Substitutions in an antibody Fv against a Wolbachia tetratricopeptide repeat protein

The target is a tetratricopeptide repeat protein from an unclassified Wolbachia, possibly just one domain of it. Every structure and outcome described here is computed, not measured.

Target sequence: MFSRSLTGSKKHYDSDHFEIVKPLANLGTVYGTLGDPQKAKELFERALPIFEKHYGSGHVQVAKLLANLGIAYGALGDHKKQEELLEQALPIFEKHYGPDHPEVAKLLAELDDI

Starting design: VH: QVQLVQSGAEVKKPGSSVKVSCKASGYTFTDFTMHWVRQAPGQGLEWMGWIYLEDDVIQYNEKFKGRVTITADKSTSTAYMELSSLRSEDTAVYYCAREYGGQLYWGQGTTVTVSS VL: DIQMTQSPSSLSASVGDRVTITCKASQNINKDLAWYQQKPGKAPKSLISSATRLQSGVPSRFSGSGSGTDFTLTISSLQPEDFATYFCQQDYSARWTFGQGTKVEIK

Numbering runs sequentially along each chain. Binder residues are marked VH or VL, and unmarked residues are the target's.

The starting design sits on the target's helical residues His54, Tyr55, Val60, Gln61, Lys95, His96 and Tyr97, and on His59 in a loop. In CDR-H1, VH Asp31 and VH Phe32 meet His54 and Tyr55, with VH Tyr100 of CDR-H3 alongside. In CDR-H2, VH Tyr52 reaches from His59 to His96, and VH Trp50, VH Asp55 and VH Val57 also gather around His96. VL Asp32 forms a salt bridge with Lys95, to which the backbone of VL Asp91 hydrogen-bonds. Each design is built on and compared with the baseline, the best design so far.

Design 1 is VH Asp31Gly/Tyr100Trp. VH Asp31 hydrogen-bonds to His54, rests on Tyr55 and bonds through its backbone to His59. VH Tyr100 bonds to the Lys53 backbone and lies against Tyr55 and Gly56. What do a smaller and a larger residue do here?

Prediction: This is a far poorer predicted binder, with no reliable placement on the target. Glycine removes a hydrogen-bonding side chain and tryptophan may crowd its site, so either could be responsible.

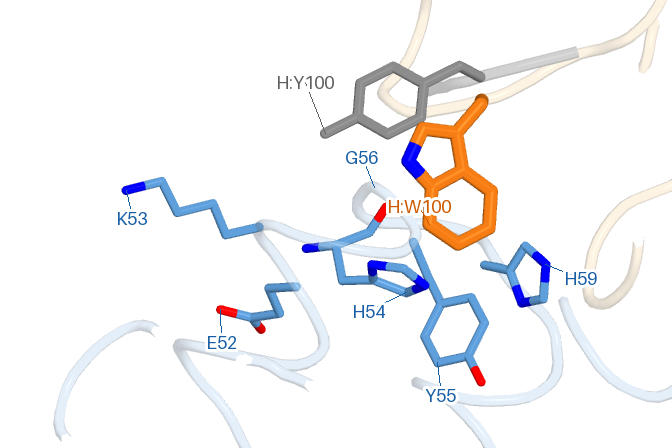
VH Tyr100Trp near target Lys53 to Gly56, overlaid on the baseline pose, with the old side chain gray, the new one orange and target residues blue. Each close-up shows one of several predicted models, with close polar atoms joined by dashes; only those that persist from model to model count as bonds in the text.

Design 2 is VH Thr33Glu/Val57Gln. VH Thr33 has no lasting target contact, while VH Val57 leans on His96 and Tyr97. How do longer, polar side chains fare?

Prediction: The pair is expected to help, and becomes the baseline. VH Gln57 keeps valine's partners and VH Glu33 just reaches His96. Polar groups may suit the surroundings of this histidine, though neither substitution can be credited alone.

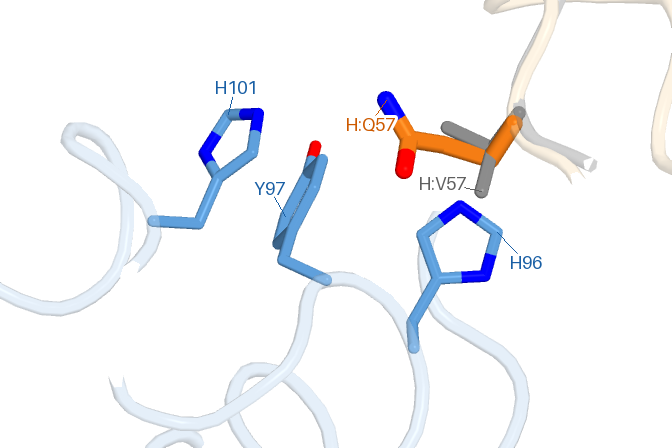
VH Val57Gln with target His96, Tyr97 and His101.

Design 3 is VH Tyr100His with VL Asp91Asn. VH Tyr100 now lies along His54, Tyr55 and Gly56 and bonds to the Lys53 backbone, while the VL Asp91 backbone bonds to Lys95. What follows from a smaller ring and a neutral amide?

Prediction: The predicted effect is positive, and both substitutions are carried forward. VH His100 gives up tyrosine's packing and bonds to the His54 backbone instead. VL Asn91 retains the Lys95 bond, which needs no side-chain charge. The smaller ring may fit more easily, but the contacts do not clearly explain the gain.

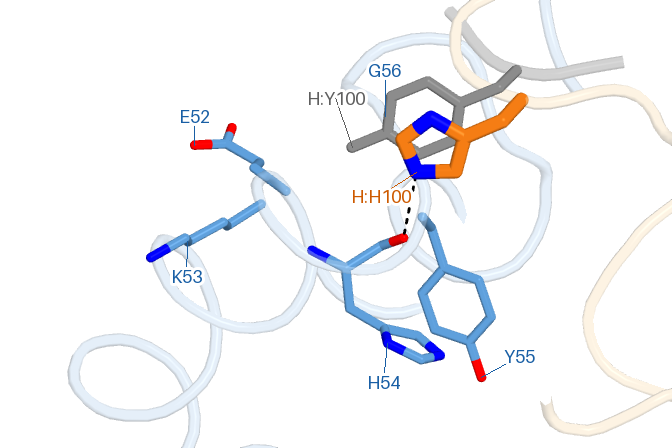
VH Tyr100His beside target Glu52 to Gly56.

Design 4 is VH Glu54Leu/Gly101Ala. VH Glu54 only grazes Gln61, as VH Gly101 does Tyr55. What does added hydrophobic bulk do at these margins?

Prediction: It is expected to hurt, so the baseline stays. VH Leu54 settles against Gln61, and VH Ala101 brushes Tyr55 and Gly56. Leucine may be a poor partner for a polar amide, or CDR-H3 may need glycine's flexibility.

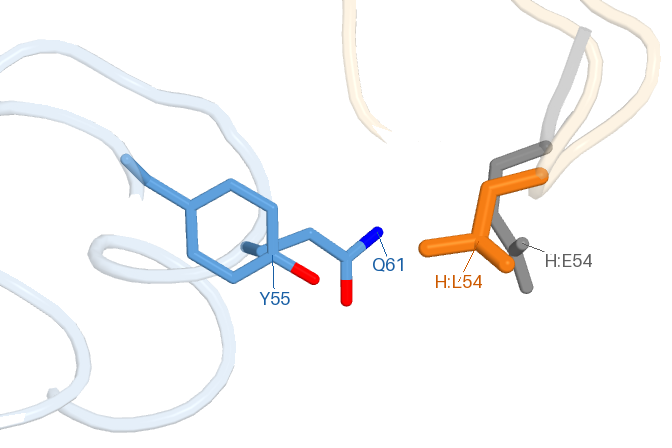
VH Glu54Leu with target Tyr55 and Gln61.

Design 5 is VH Phe32Ser with VL Asn91Asp. VH Phe32 nestles against His54, Tyr55 and His59, and VL Asn91 makes the backbone bond to Lys95. What happens with the ring removed and the aspartate restored?

Prediction: The predicted effect is strongly negative, and the model finds no dependable binding arrangement. Serine cannot cover those target rings as phenylalanine does, which is a plausible cause, but the VL reversal may contribute.

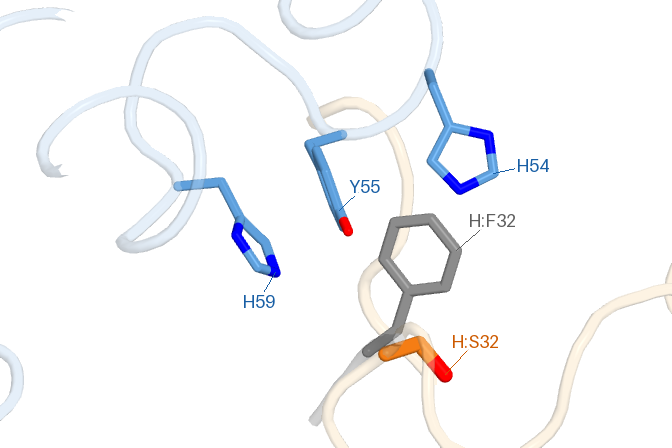
VH Phe32Ser overlaid on the baseline pose, with target His54, Tyr55 and His59.

Design 6 is VH Tyr52Gln/His100Ala. VH Tyr52 contacts His59, Val60 and His96 and hydrogen-bonds to Gln61, while VH His100 bonds to the His54 backbone. Can glutamine and alanine stand in for these rings?

Prediction: The result is a much poorer predicted binder whose position is uncertain. Glutamine can hydrogen-bond but lacks tyrosine's broad face, and alanine has no side-chain bond to offer. Both losses may matter.

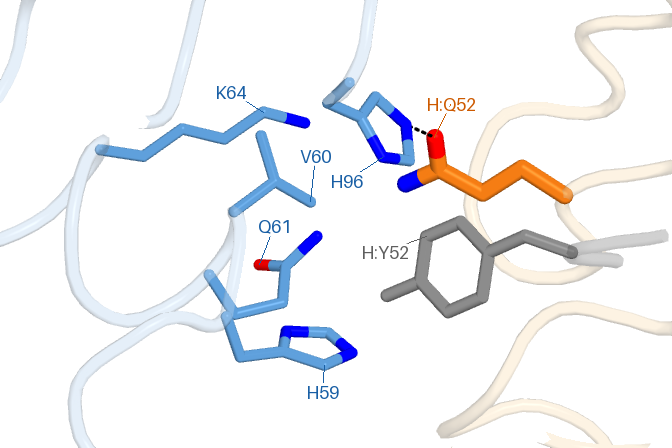
VH Tyr52Gln among target His59, Val60, Gln61, Lys64 and His96.

Design 7 is VH Tyr52Arg/Gly101Ala. VH Tyr52 bridges the His59 region and His96, and VH Gly101 skims Tyr55. How does arginine, with its flat, charged tip, serve in this position?

Prediction: The pair is expected to hurt badly, and no trustworthy complex emerges. VH Gly101Ala also appears in design 4 with a smaller penalty, which casts suspicion on the arginine. A flexible cation may fit poorly among histidines and a valine.

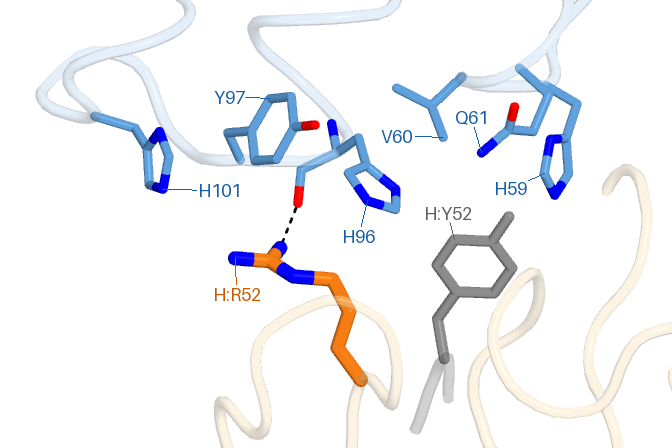
VH Tyr52Arg with target His59 to Gln61, His96, Tyr97 and His101.

Design 8 is VH Thr28Ser/Glu99Lys. VH Thr28 makes no steady contact, and VH Glu99 lightly touches His59. What comes of trimming one and reversing the other's charge?

Prediction: This is a poorer predicted binder. Neither new residue holds a target contact. An acid may suit the neighborhood of His59 better than a base, although so faint a contact is thin evidence.

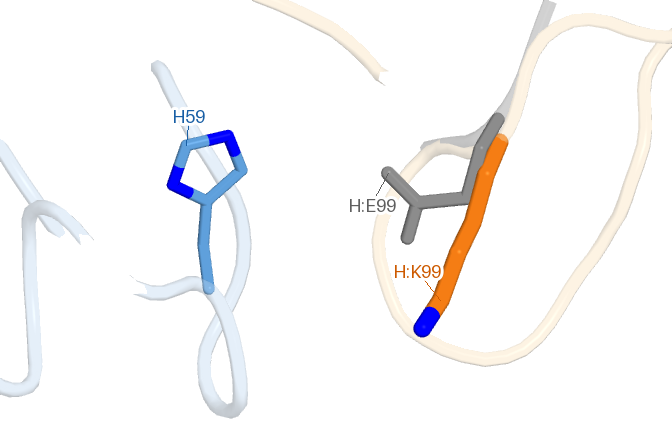
VH Glu99Lys near target His59.

Design 9 is VH Phe32Asn with VL Ala94Ser. VH Phe32 sits against His54, Tyr55 and His59, and VL Ala94 grazes Lys95. What do polar replacements bring?

Prediction: Their predicted effect is sharply negative. VH Asn32 loses hold of the target, although VL Ser94 now rests on Lys95 and VH Asp31 gains packing against His54. Together with design 5, this suggests that small polar residues cannot replace the phenyl ring.

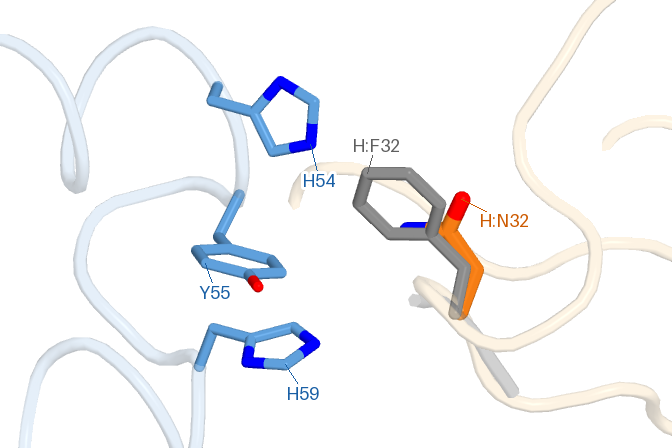
VH Phe32Asn with target His54, Tyr55 and His59.

Design 10 is VH Asp31Pro/Glu99Leu. VH Asp31 engages His54, Tyr55 and His59, and VH Glu99 brushes His59. What if both acids become nonpolar?

Prediction: The exchange is expected to hurt severely, leaving the binding geometry unresolved. Proline cannot make aspartate's side-chain bond to His54 and may reshape the backbone that meets His59. The leucine's share is unknown.

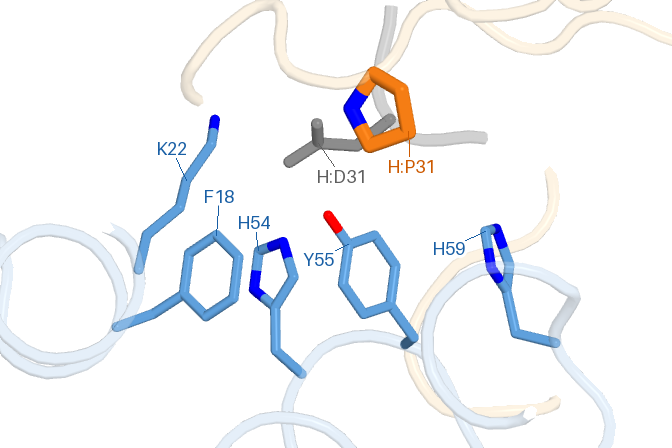
VH Asp31Pro overlaid on the baseline pose, near target Phe18, Lys22, His54, Tyr55 and His59.

Design 11 is VH Glu54Thr with VL Asn91Asp. VH Glu54 is in slight contact with Gln61, and the VL Asn91 backbone bonds to Lys95. How do a shorter side chain and a relocated negative charge play out?

Prediction: They give a far poorer predicted binder that cannot be placed with confidence. The contacts do not account for this, since VH Glu54 is peripheral and VL Asp91 makes the same backbone bond in earlier designs.

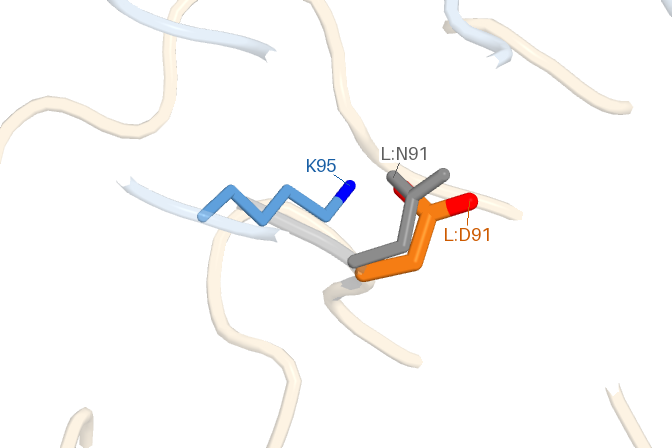
VL Asn91Asp overlaid on the baseline pose beside target Lys95.

Design 12 is VH Tyr52Phe/Asp55Tyr. The VH Tyr52 ring meets His59, Val60 and His96 while the residue bonds to Gln61, and VH Asp55 both touches and hydrogen-bonds to His96. What results from removing a hydroxyl and adding a ring nearby?

Prediction: The predicted effect is heavily negative, with no credible docked structure. Phenylalanine has no hydroxyl to offer Gln61, and the new tyrosine may be too bulky to reproduce the His96 bond. The two effects cannot be separated.

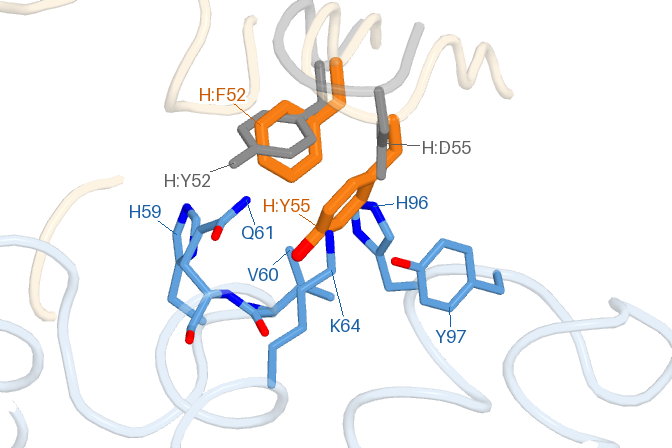
VH Tyr52Phe/Asp55Tyr overlaid on the baseline pose, with target His59 to Gln61, Lys64, His96 and Tyr97.

Design 13 is VH Asp55Gln/Gly101Arg. VH Asp55 bonds to and rests on His96, while VH Gly101 just meets Tyr55. What does longer reach achieve?

Prediction: The design is a poorer predicted binder. VH Gln55 bonds to Lys64 instead, and VH Arg101 bonds to the Glu52 and Lys53 backbones and lies on Gly56. VH Glu33 gains a bond to His96, and VH Glu54 bonds to Tyr55 and forms a salt bridge with Lys22. However, VH Gln57 leaves His96 and Tyr97, and VH Phe32 leaves His54. The new polar links apparently do not repay the lost packing.

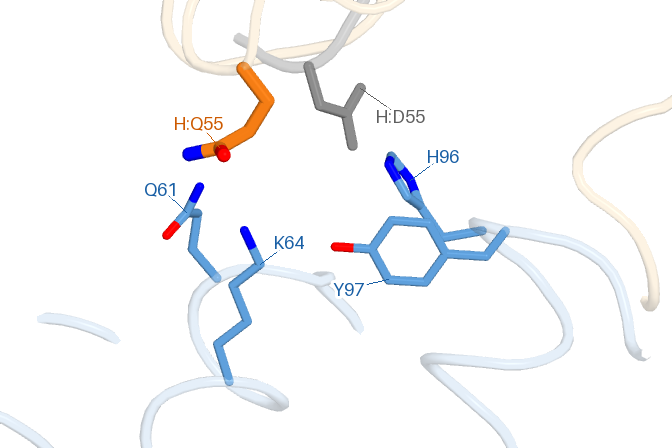
VH Asp55Gln with target Gln61, Lys64, His96 and Tyr97.

Design 14 is VH Asp31Tyr/Gly101Ser. VH Asp31 bonds to His54 and His59 and leans on Tyr55, which VH Gly101 also grazes. What does a large aromatic residue do in CDR-H1?

Prediction: The pair is expected to hurt greatly. VH Tyr31 spreads over Phe18, His54 and Tyr55, bonds to Glu19 and Lys22, and keeps the His59 backbone bond, while VH Ser101 skims Tyr55 and Gly56. VH Glu54 also gains a salt bridge with Lys22, and VH Gln59 a bond to the Tyr97 backbone. These gains leave the outcome unexplained, though the vanished hydrogen bond to His54 may matter.

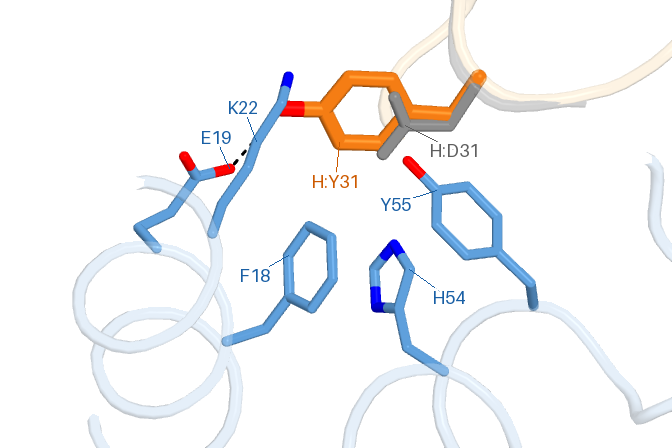
VH Asp31Tyr with target Phe18, Glu19, Lys22, His54 and Tyr55.

Design 15 is VH Asp31Pro with VL Tyr92Ala. VH Asp31 contacts His54, Tyr55 and His59, whereas VL Tyr92 only brushes Lys95. How does proline fare with this partner?

Prediction: The predicted effect is strongly negative, and the model cannot settle on a complex. Proline is shared with design 10, making the loss of VH Asp31 the likelier cause.

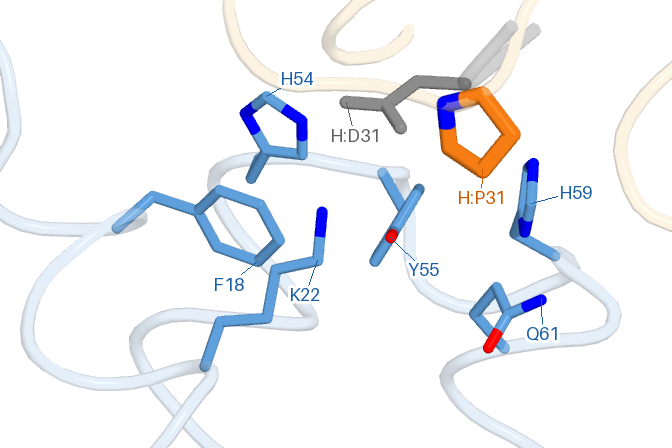
VH Asp31Pro overlaid on the baseline pose, with target Phe18, Lys22, His54, Tyr55, His59 and Gln61.

Design 16 is VH Asp31Ser/Gln57Ser. VH Asp31 ties into His54, Tyr55 and His59, and VH Gln57 lies against His96 and Tyr97. What does serine make of these sites?

Prediction: This is a much poorer predicted binder, without a reliable orientation. Serine is polar but uncharged and short, so it may fail to replace either the carboxylate at His54 or glutamine's reach toward Tyr97.

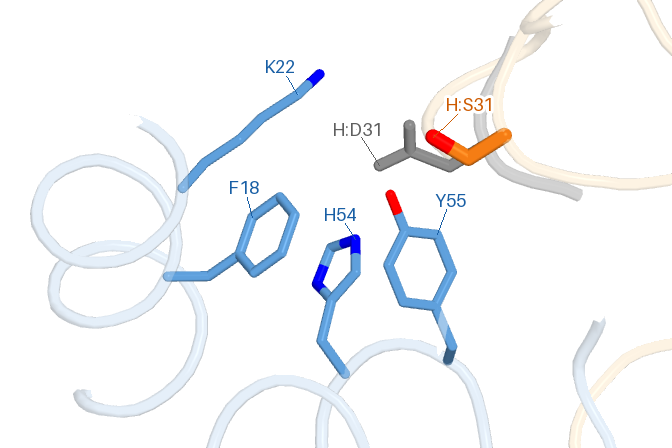
VH Asp31Ser near target Phe18, Lys22, His54 and Tyr55.

Design 17 is VH Leu53Pro with VL Asp32Glu. Neither old residue has a steady target contact in the baseline, as the starting salt bridge from VL Asp32 is absent. What effect do these substitutions have?

Prediction: They are expected to help, and both are kept. Neither new residue holds a target contact, and VH Asp55 loses its packing against His96 while keeping the hydrogen bond. The contacts do not explain the gain, although proline may stiffen CDR-H2 in a useful shape.

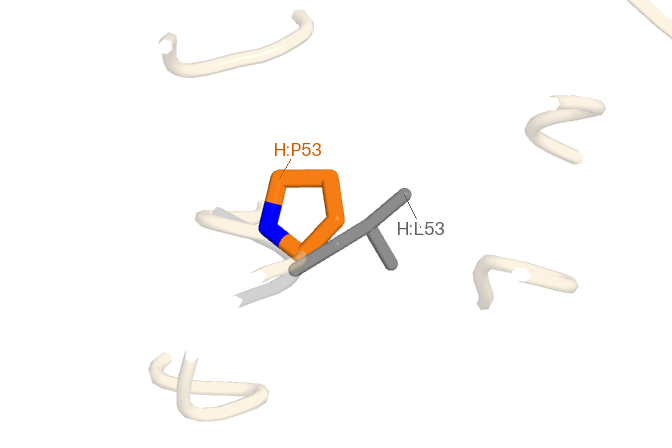
VH Leu53Pro, with no target residue close enough to be drawn.

Design 17 is the best overall, a far better predicted binder than the start, with a confidently modelled interface. It carries VH Thr33Glu/Leu53Pro/Val57Gln/Tyr100His and VL Asp32Glu/Asp91Asn.

Final design: VH: QVQLVQSGAEVKKPGSSVKVSCKASGYTFTDFEMHWVRQAPGQGLEWMGWIYPEDDQIQYNEKFKGRVTITADKSTSTAYMELSSLRSEDTAVYYCAREHGGQLYWGQGTTVTVSS VL: DIQMTQSPSSLSASVGDRVTITCKASQNINKELAWYQQKPGKAPKSLISSATRLQSGVPSRFSGSGSGTDFTLTISSLQPEDFATYFCQQNYSARWTFGQGTKVEIK

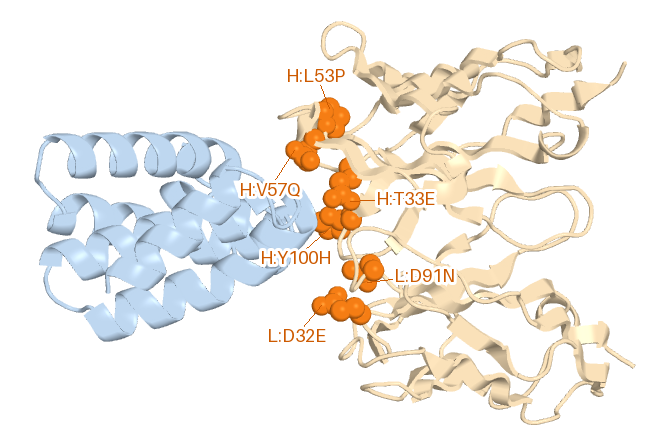
The whole final complex, with the target pale blue, the binder pale orange and side chains that differ from the start as orange spheres.

The predictions favor preserving the contacts around two histidine-bearing patches, with the caution that every substitution was tested in a pair. At His54, Tyr55 and His59, they favor VH Asp31, a short hydrogen-bonding acid, beside the aromatic VH Phe32. VH Tyr52 links this patch to His96, offering a ring for packing and a hydroxyl for Gln61. Around His96 and Tyr97, they favor the short acid VH Asp55 and the longer amide VH Gln57, alongside VH Trp50, which was never varied. Lys95 is met by the backbone of neutral VL Asn91 and by the small VL Ala94.

The predictions disfavor replacing VH Asp31 or VH Tyr52, putting small polar residues at VH 32, and enlarging VH Asp55 or VH Gly101. The peripheral acids VH Glu54 and VH Glu99 also appear best left in place. Added contacts at the rim bring no predicted benefit in designs that give up the central ones.